Designing a minibinder against a Comamonas DUF4279 domain-containing protein

Target, the DUF4279 domain-containing protein from Comamonas: MLISVQIFMQGDSLHPQEITEQIGISPTYAYAMGEKWMTGQGAIRSRPTGLWRWGISDEYDDAALISIVKRFCQPLSLCACSISEISGVERTWIDIFICKEMAEGDSSEVAFNLDSVSLKALCALNLPLEFTTSVIRAKS

Starting binder: MTDEEILKEIIEAFTGKTPKDAIKEAFKILKENDLYYKEIFDILVTQAETSAVSAMRTLEALAEITGNELLRDVGEIIFDAQ

Predicted starting complex, target first:
């Protein structure tokens, strides 16, 4: 089972390098509006808006989400700027992604937990929280 | 179809459609080319077909698990089109 906690920032006037400097964290993935990228087949595409995203990913166990949330929130809590009010950023949110690989006979239920310390750390960021879950089965 | 032809059709699906309808068409194209992960996605496919974030994150995970980087490109296209 894969689990990650990521922050997403989007905006037409988003400046990835300025965000990196203000937050003091190198992004997992970032681009400005109009930036070019190439598909694996060589097609050139232009980004319709800017993005800055960063997060922590790990293999899921009983305490994995609590551990990831602590590692995620700590560097963001040290940021001198208001993360929700960065210039050029129109939307900021936290995505908790959980991907369960389902074996034969397994329940499709996805279960996870957070303790009060982790919930307070997320709350202190003052950002929307979204959950994305996927259940996948390996091909036979 | 070749990977290039599949990607072209998915890109074109975002012409004249709402993002939600285009995402549904993209998954239909993947299904028709044996890249639809019905055996893999049966429970959460509806969520992935209705949310660009969910679709992109799911396709990222699948690209990592299978090594099929076409899926990562499809996720990028879907996310960009939201």
């Amino acid at each position: 089972m894969l689990i990650s906690v990521q922050i997403f920032m989007q905006g037409d006037s988003l400046h990835p390098q300025e965000i990196t400097e203000q937050i003091g964290i190198s992004p997992t993935y970032a681009y400005a509006m109009g930036e070019k990228w190439m598909t694996g087949q060589g097609a050139i595409r232009s980004r319709p808006t800017g993005l800055w995203r960063w997060g922590i990913s790990d293999e899921y166990d009983d305490a994995a989400l609590i551990s990831i949330v602590k590692r995620f929130c700590q560097p963001l809590s040290l940021c001198a700027c208001s993360i929700s009010e960065i210039s050029g950023v129109e939307r900021t949110w936290i995505d908790i992604f959980i991907c369960k690989e389902m074996a034969e006979g397994d329940s499709s239920e996805v279960a996870f937990n957070l303790d009060s310390v982790s919930l307070k750390a997320l709350c202190a960021l003052n950002l929307p929280l979204e959950f994305t879950t996927s259940v996948i089965r390996a091909k036979s | 179809m070749t990977d290039e032809e599949i990607l072209k059709e998915i890109i074109e699906a975002f012409t004249g459609k709402t993002p939600k309808d285009a995402i549904k068409e993209a998954f239909k194209i993947l299904k028709e080319n044996d890249l639809y992960y019905k055996e893999i996605f049966d429970i959460l496919v509806t969520q992935a077909e209705t949310s660009a974030v969910s679709a992109m994150r799911t396709l990222e995970a699948l690209a990592e698990i299978t090594g099929n980087e076409l899926l990562r490109d499809v996720g990028e296209i879907i996310f960009d089109a939201q």

Every structure and binding outcome here comes from prediction, and none from measurement.

1. Q: What is the predicted effect on binding of Asp3Asn with Asp80Glu? A: Positive. In binder helix 5, Glu80 keeps the aspartate's salt bridge to target Arg47 and hydrogen bond to Trp37. It gives up a hydrogen bond to target Tyr31, but the longer side chain now lies against Trp37 and pairs with Arg45 too. In helix 1, Asn3 rests on target Gln41 as before. Extra reach at position 80 is a plausible cause, though neither substitution is tested alone. This mutant becomes the incumbent, the design on which further substitutions are made.

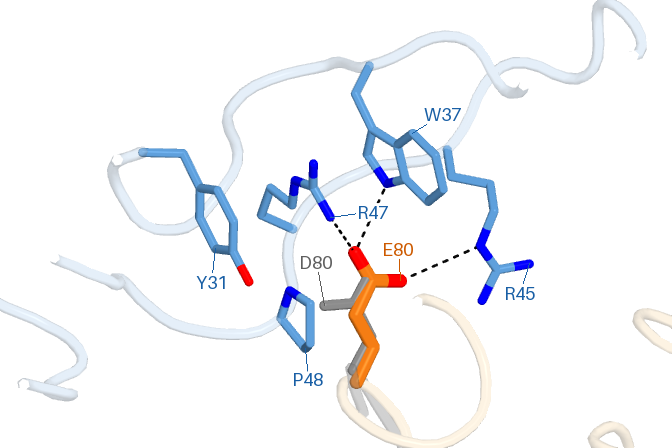
Asp80Glu, with the old side chain gray, the new one orange, and target Tyr31, Trp37, Arg45, Arg47 and Pro48 blue. Throughout, dashed lines are the polar contacts of just the one model drawn; the text follows the consensus of the predictions, so the two can differ.

2. Q: True or false: Val53Ala is predicted to cost the binder some binding. A: False; predicted binding improves. Val53 in binder helix 4 presses against target Trp93, which alanine only grazes, and binder Ser51 gains a hydrogen bond to target Glu130. The smaller side chain may let its neighbours settle more comfortably onto the target's strands. Ala53 is carried forward.

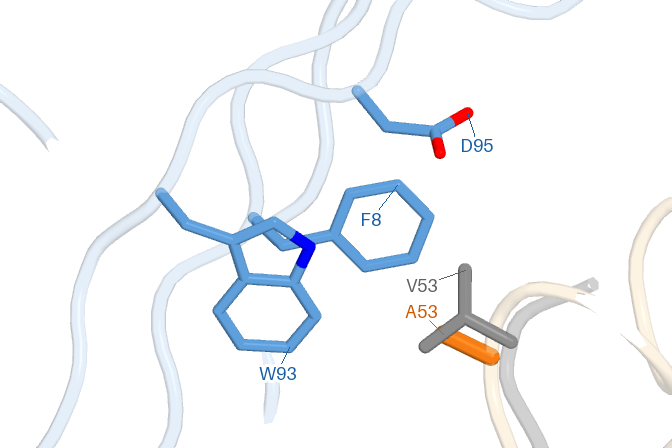
Val53Ala beside target Phe8, Trp93 and Asp95.

3. Q: Is the mutant combining Arg57Gly and Leu70Lys predicted to be affinity-enhancing, affinity-reducing or neutral? A: Strongly affinity-reducing, by prediction. Arg57 in binder helix 4 forms a salt bridge with target Asp95, hydrogen-bonds to Ser4 and lies on Phe97, while Leu70 in helix 5 only brushes target Gln41. The mutant cannot be placed reliably, so its contacts are unknown. Trading a well-connected arginine for helix-weakening glycine seems the likelier cause, but Lys70 may contribute. The incumbent stays.

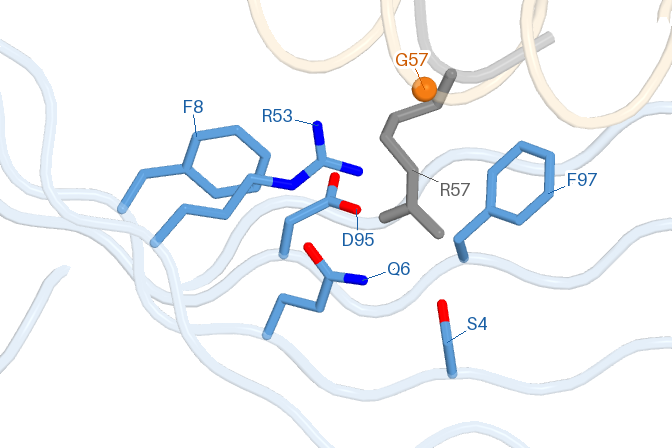
Arg57Gly laid onto the earlier design's pose, with target Ser4, Arg53, Asp95 and Phe97.

4. Q: What effect are Glu4Leu and Ile77Asp together expected to have on binding? A: Negative, by a wide margin. Leu4 in binder helix 1 nestles against target Gln41 and Ala43, where glutamate made little contact. In helix 5, Asp77 turns isoleucine's packing against target Arg45 into a salt bridge. Nearby, however, binder Glu80 loses its hold on target Trp37, and binder Glu76 its hydrogen bond to target Tyr29. Another carboxylate may unsettle this acidic stretch, although the two substitutions cannot be separated. Neither is kept.

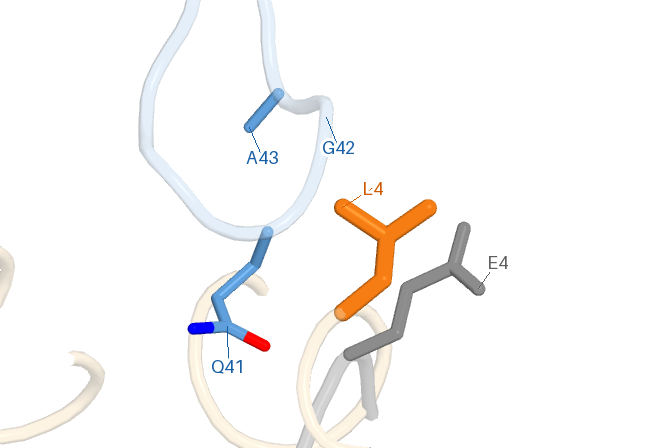
Glu4Leu beside target Gln41, Gly42 and Ala43.

5. Q: True or false: Ile40Leu with Asp73Glu would weaken modelled binding. A: True, some predicted binding is lost. Ile40 in binder helix 3 sits against target Ile136, which leucine scarcely reaches. Glu73 in helix 5 reproduces the aspartate's contacts with target Thr39 and the Gly40 backbone. Elsewhere, binder Tyr37 leaves target Lys139. Looser packing at position 40 could explain the result, but Glu73 is not ruled out. Both are dropped.

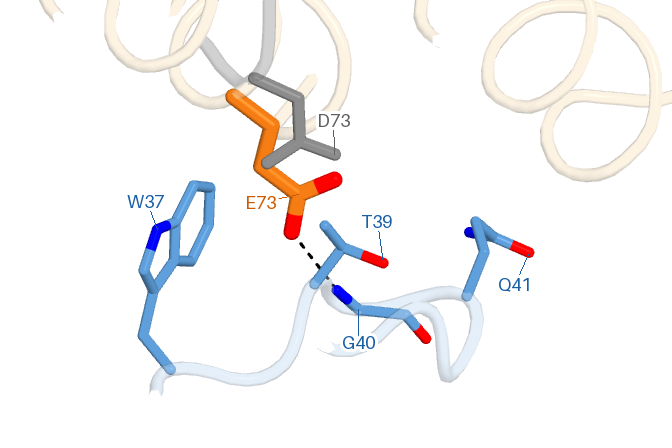
Asp73Glu beside target Trp37, Thr39, Gly40 and Gln41.

6. Q: Classify Gln47Asn by prediction: affinity-enhancing, affinity-reducing or neutral? A: Neutral. Gln47 in binder helix 3 hydrogen-bonds to target Ser134, whereas the shorter asparagine finds no lasting partner. The bond from binder Glu76 to target Tyr29 also disappears, which suggests that neither bond is essential here. The incumbent keeps Gln47.

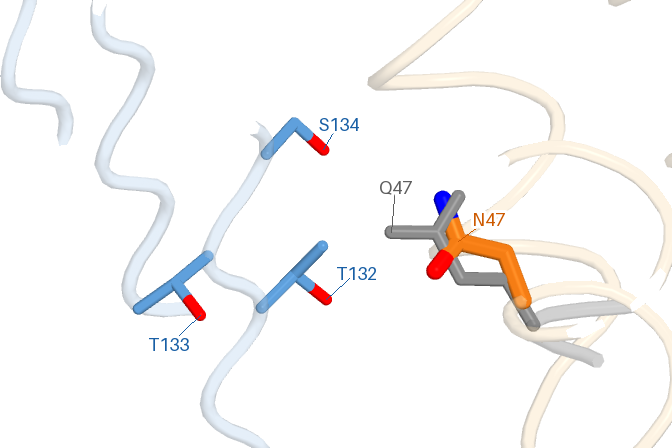
Gln47Asn beside target Thr132, Thr133 and Ser134.

7. Q: How does Asp73Ser affect computed binding? A: Neutral. In binder helix 5, serine still touches target Thr39 and hydrogen-bonds to Gln41 in place of the Gly40 backbone. Binder Glu69 and Leu70 also engage target Gln41 as binder Asn3 lets go. This target loop apparently accepts more than one polar arrangement, with no need for a charge at position 73. Asp73 remains.

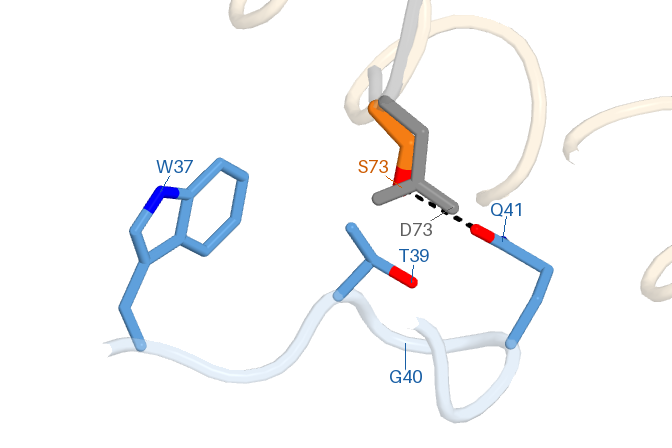
Asp73Ser beside target Trp37, Thr39, Gly40 and Gln41.

8. Q: True or false: Glu60Arg is expected to cost binding. A: True, and the predicted loss is large. Glu60 in binder helix 4 forms a salt bridge with target Arg53. Arginine puts a positive charge beside that same residue, presumably turning attraction into repulsion, and binder Met56 comes away from target Phe8. The incumbent is unchanged.

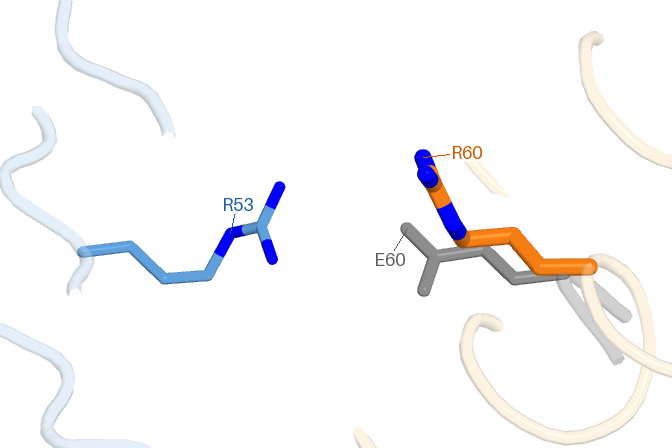
Glu60Arg beside target Arg53.

9. Q: Does Ile65Met enhance predicted affinity, reduce it or count as neutral? A: It counts as neutral. At this position in binder helix 4, both side chains lie against target Glu101 and Ile136. The site seems to accept either a branched or a flexible hydrophobic residue of about this size. Ile65 stays.

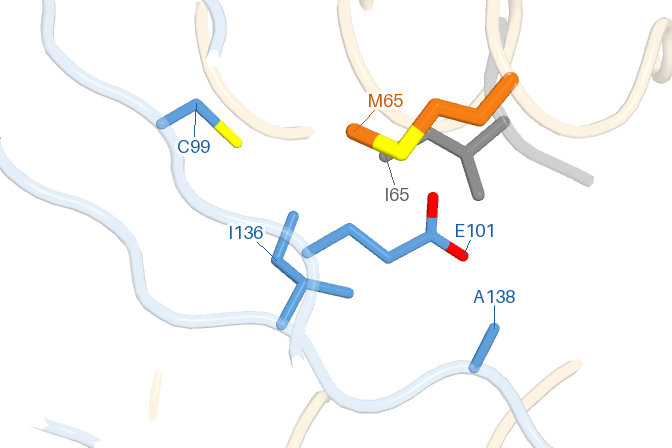
Ile65Met beside target Cys99, Glu101, Ile136 and Ala138.

10. Q: What is the modelled effect of Glu39Phe on binding? A: Negative. Glu39 in binder helix 3 makes only glancing contact with target Arg137, while phenylalanine packs against it. That added contact does not explain the decline. Perhaps a negative charge near the arginine is worth more than a ring against it. The incumbent retains Glu39.

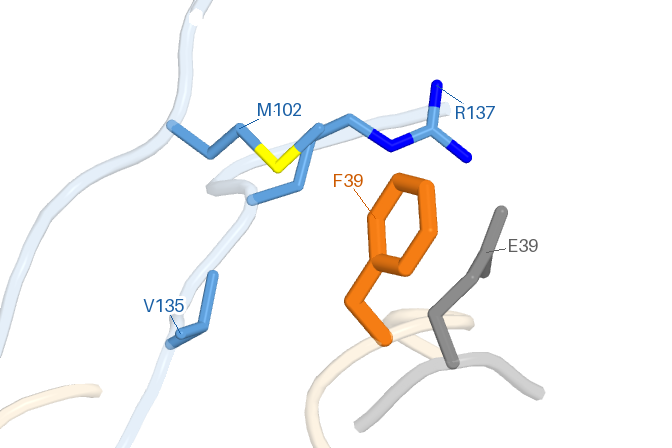
Glu39Phe beside target Met102, Val135 and Arg137.

11. Q: True or false: Ile40Thr would sacrifice some predicted binding. A: False; the mutant is predicted to gain binding. In binder helix 3, threonine preserves the packing against target Ile136 and adds a hydrogen bond to the backbone of target Val135. Like isoleucine, and unlike the leucine tried earlier, it branches at the beta carbon, so it may keep a suitable shape while offering the strand a hydroxyl. Thr40 joins the incumbent.

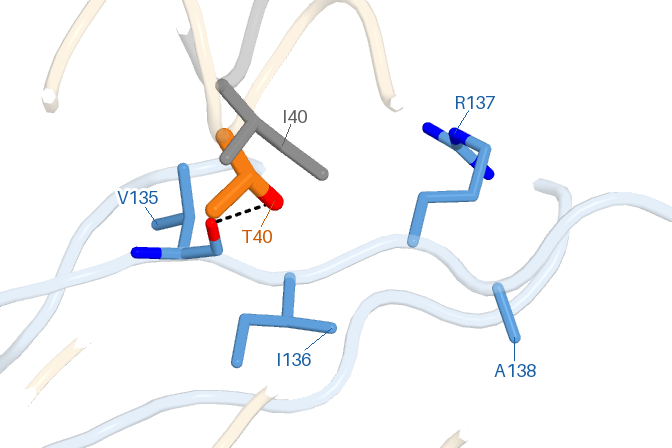
Ile40Thr beside target Val135, Ile136, Arg137 and Ala138.

12. Q: How would you classify the expected affinity of the Ile11Pro and Arg57Pro double mutant: enhanced, reduced or unchanged? A: Greatly reduced in the prediction. Position 11 in binder helix 1 hardly meets the target either way. In helix 4, Pro57 still touches target Phe97 but loses the arginine's bonds to Ser4 and Asp95. Binder Gln47, Ser51 and Ser54 also lose hydrogen bonds to target Ser134, Glu130 and Thr132, respectively. Proline lacks the backbone NH that a helix uses, so either substitution could distort the fold as well. Both are discarded.

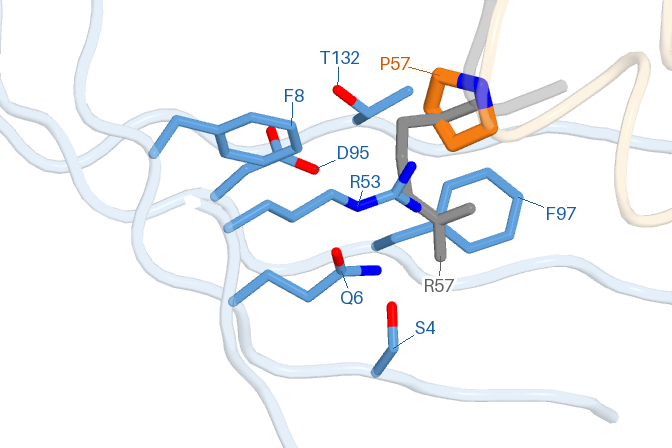
Arg57Pro beside target Ser4, Arg53, Asp95, Phe97 and Thr132.

13. Q: What does Asn3Tyr do to predicted binding? A: The effect is strongly negative. Asn3 in binder helix 1 rests on target Gln41, whereas tyrosine lies on Gly40. Binder Leu7 loses target Gln41, and binder Thr40 moves its hydrogen bond from the backbone of target Val135 to that of Arg137. The bulky ring may shift how the binder sits, though the contacts do not clearly account for so large a drop. Asn3 stays.

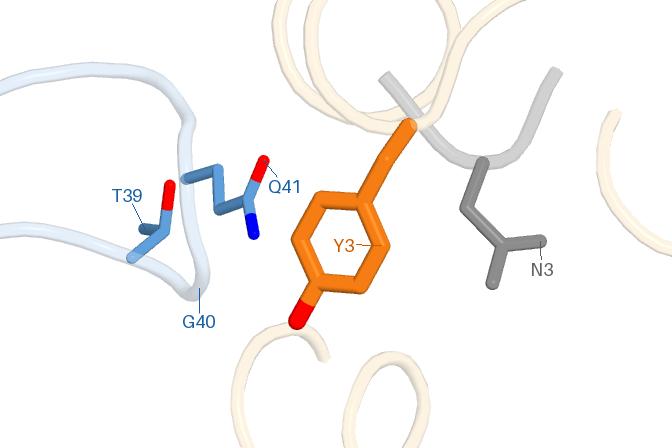
Asn3Tyr beside target Thr39, Gly40 and Gln41.

14. Q: True or false: Thr66Gln is computed to weaken binding. A: False; computed binding strengthens. Thr66 in binder helix 4 touches target Ala138. Glutamine keeps that contact and extends to target Lys139, packing against it and hydrogen-bonding to its backbone. Binder Arg57 also packs against target Asp95 now, although binder Thr40 loses its bond to target Val135. The longer amide's reach into this loop probably outweighs the losses. This mutant is the new incumbent.

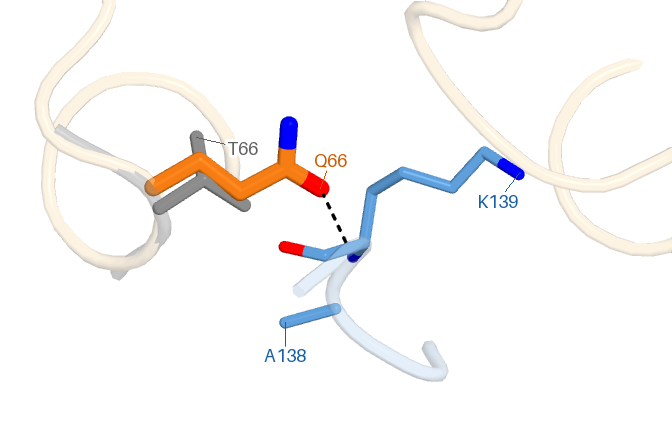
Thr66Gln beside target Ala138 and Lys139.

15. Q: Is Glu60Met modelled as affinity-enhancing, affinity-reducing or neutral? A: Sharply affinity-reducing in the model. Methionine in binder helix 4 forfeits the salt bridge to target Arg53 and makes no stable contact, and binder Ser54 parts from target Thr132. Since an uncharged residue fares badly here, as arginine does, losing the salt bridge appears costly even without added repulsion. Glu60 is retained.

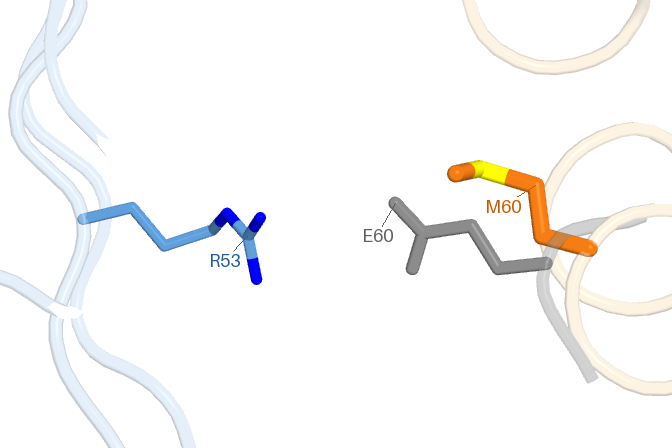
Glu60Met beside target Arg53.

16. Q: What is the expected effect of Ile43Phe on binding? A: Negative. Ile43 in binder helix 3 skims target Ser134 and Val135, while phenylalanine presses on Ser134. Among other shifts, binder Gln66 loses its hydrogen bond to target Lys139, and binder Arg57 its packing against target Asp95. The ring may gain local contact at the expense of the fit elsewhere. The incumbent stands.

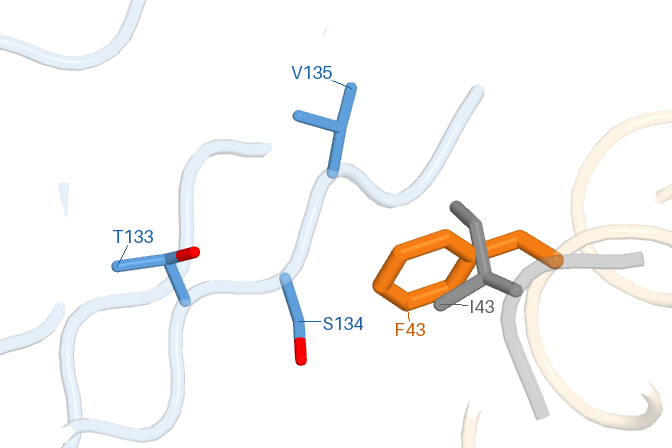
Ile43Phe beside target Thr133, Ser134 and Val135.

The best design overall is mutant 14, which carries Asp3Asn, Ile40Thr, Val53Ala, Thr66Gln and Asp80Glu. It is predicted to bind far better than the starting binder, and its interface is modelled with confidence.

Final binder: MTNEEILKEIIEAFTGKTPKDAIKEAFKILKENDLYYKETFDILVTQAETSAASAMRTLEALAEIQGNELLRDVGEIIFEAQ

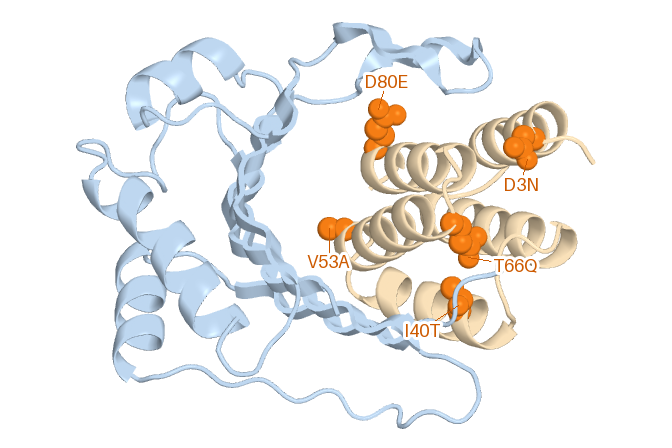
The whole final complex, with the target pale blue, the binder pale orange and the side chains that differ from the start as orange spheres.

Against this target, the predictions favor matched charges on binder helix 4. The clearest case is glutamate at 60, facing target Arg53. Arginine at 57, facing target Asp95, Ser4 and Phe97, also looks important, though it is only replaced alongside other substitutions. Around them, binder Met56, Ala61, Leu62 and Phe79 supply nonpolar cover for target Phe8, Leu51, Trp93, Phe97 and Ile136. Alanine is preferred to valine at binder position 53, while 65 takes isoleucine or methionine.

The favored design also offers polar side chains to the target's last strand and the loop after it. Binder Ser51, Ser54 and Thr58 bond to target Glu130, Thr132 and Ser134, binder Glu39 pairs with target Arg137, and binder Gln66 reaches the backbone of target Lys139. Threonine is favored at binder position 40, although its hydrogen bond comes and goes. On helix 5, glutamates at 76 and 80 flank isoleucine at 77 to meet target Trp37, Arg45 and Arg47. Binder positions 47 and 73 tolerate smaller polar residues.

The predictions argue against removing the acid at binder position 60 and against aromatic rings at 3, 39 or 43, even where they add contact. With less certainty, because these come in pairs, they also disfavor glycine or proline at the helical positions tested and aspartate at 77.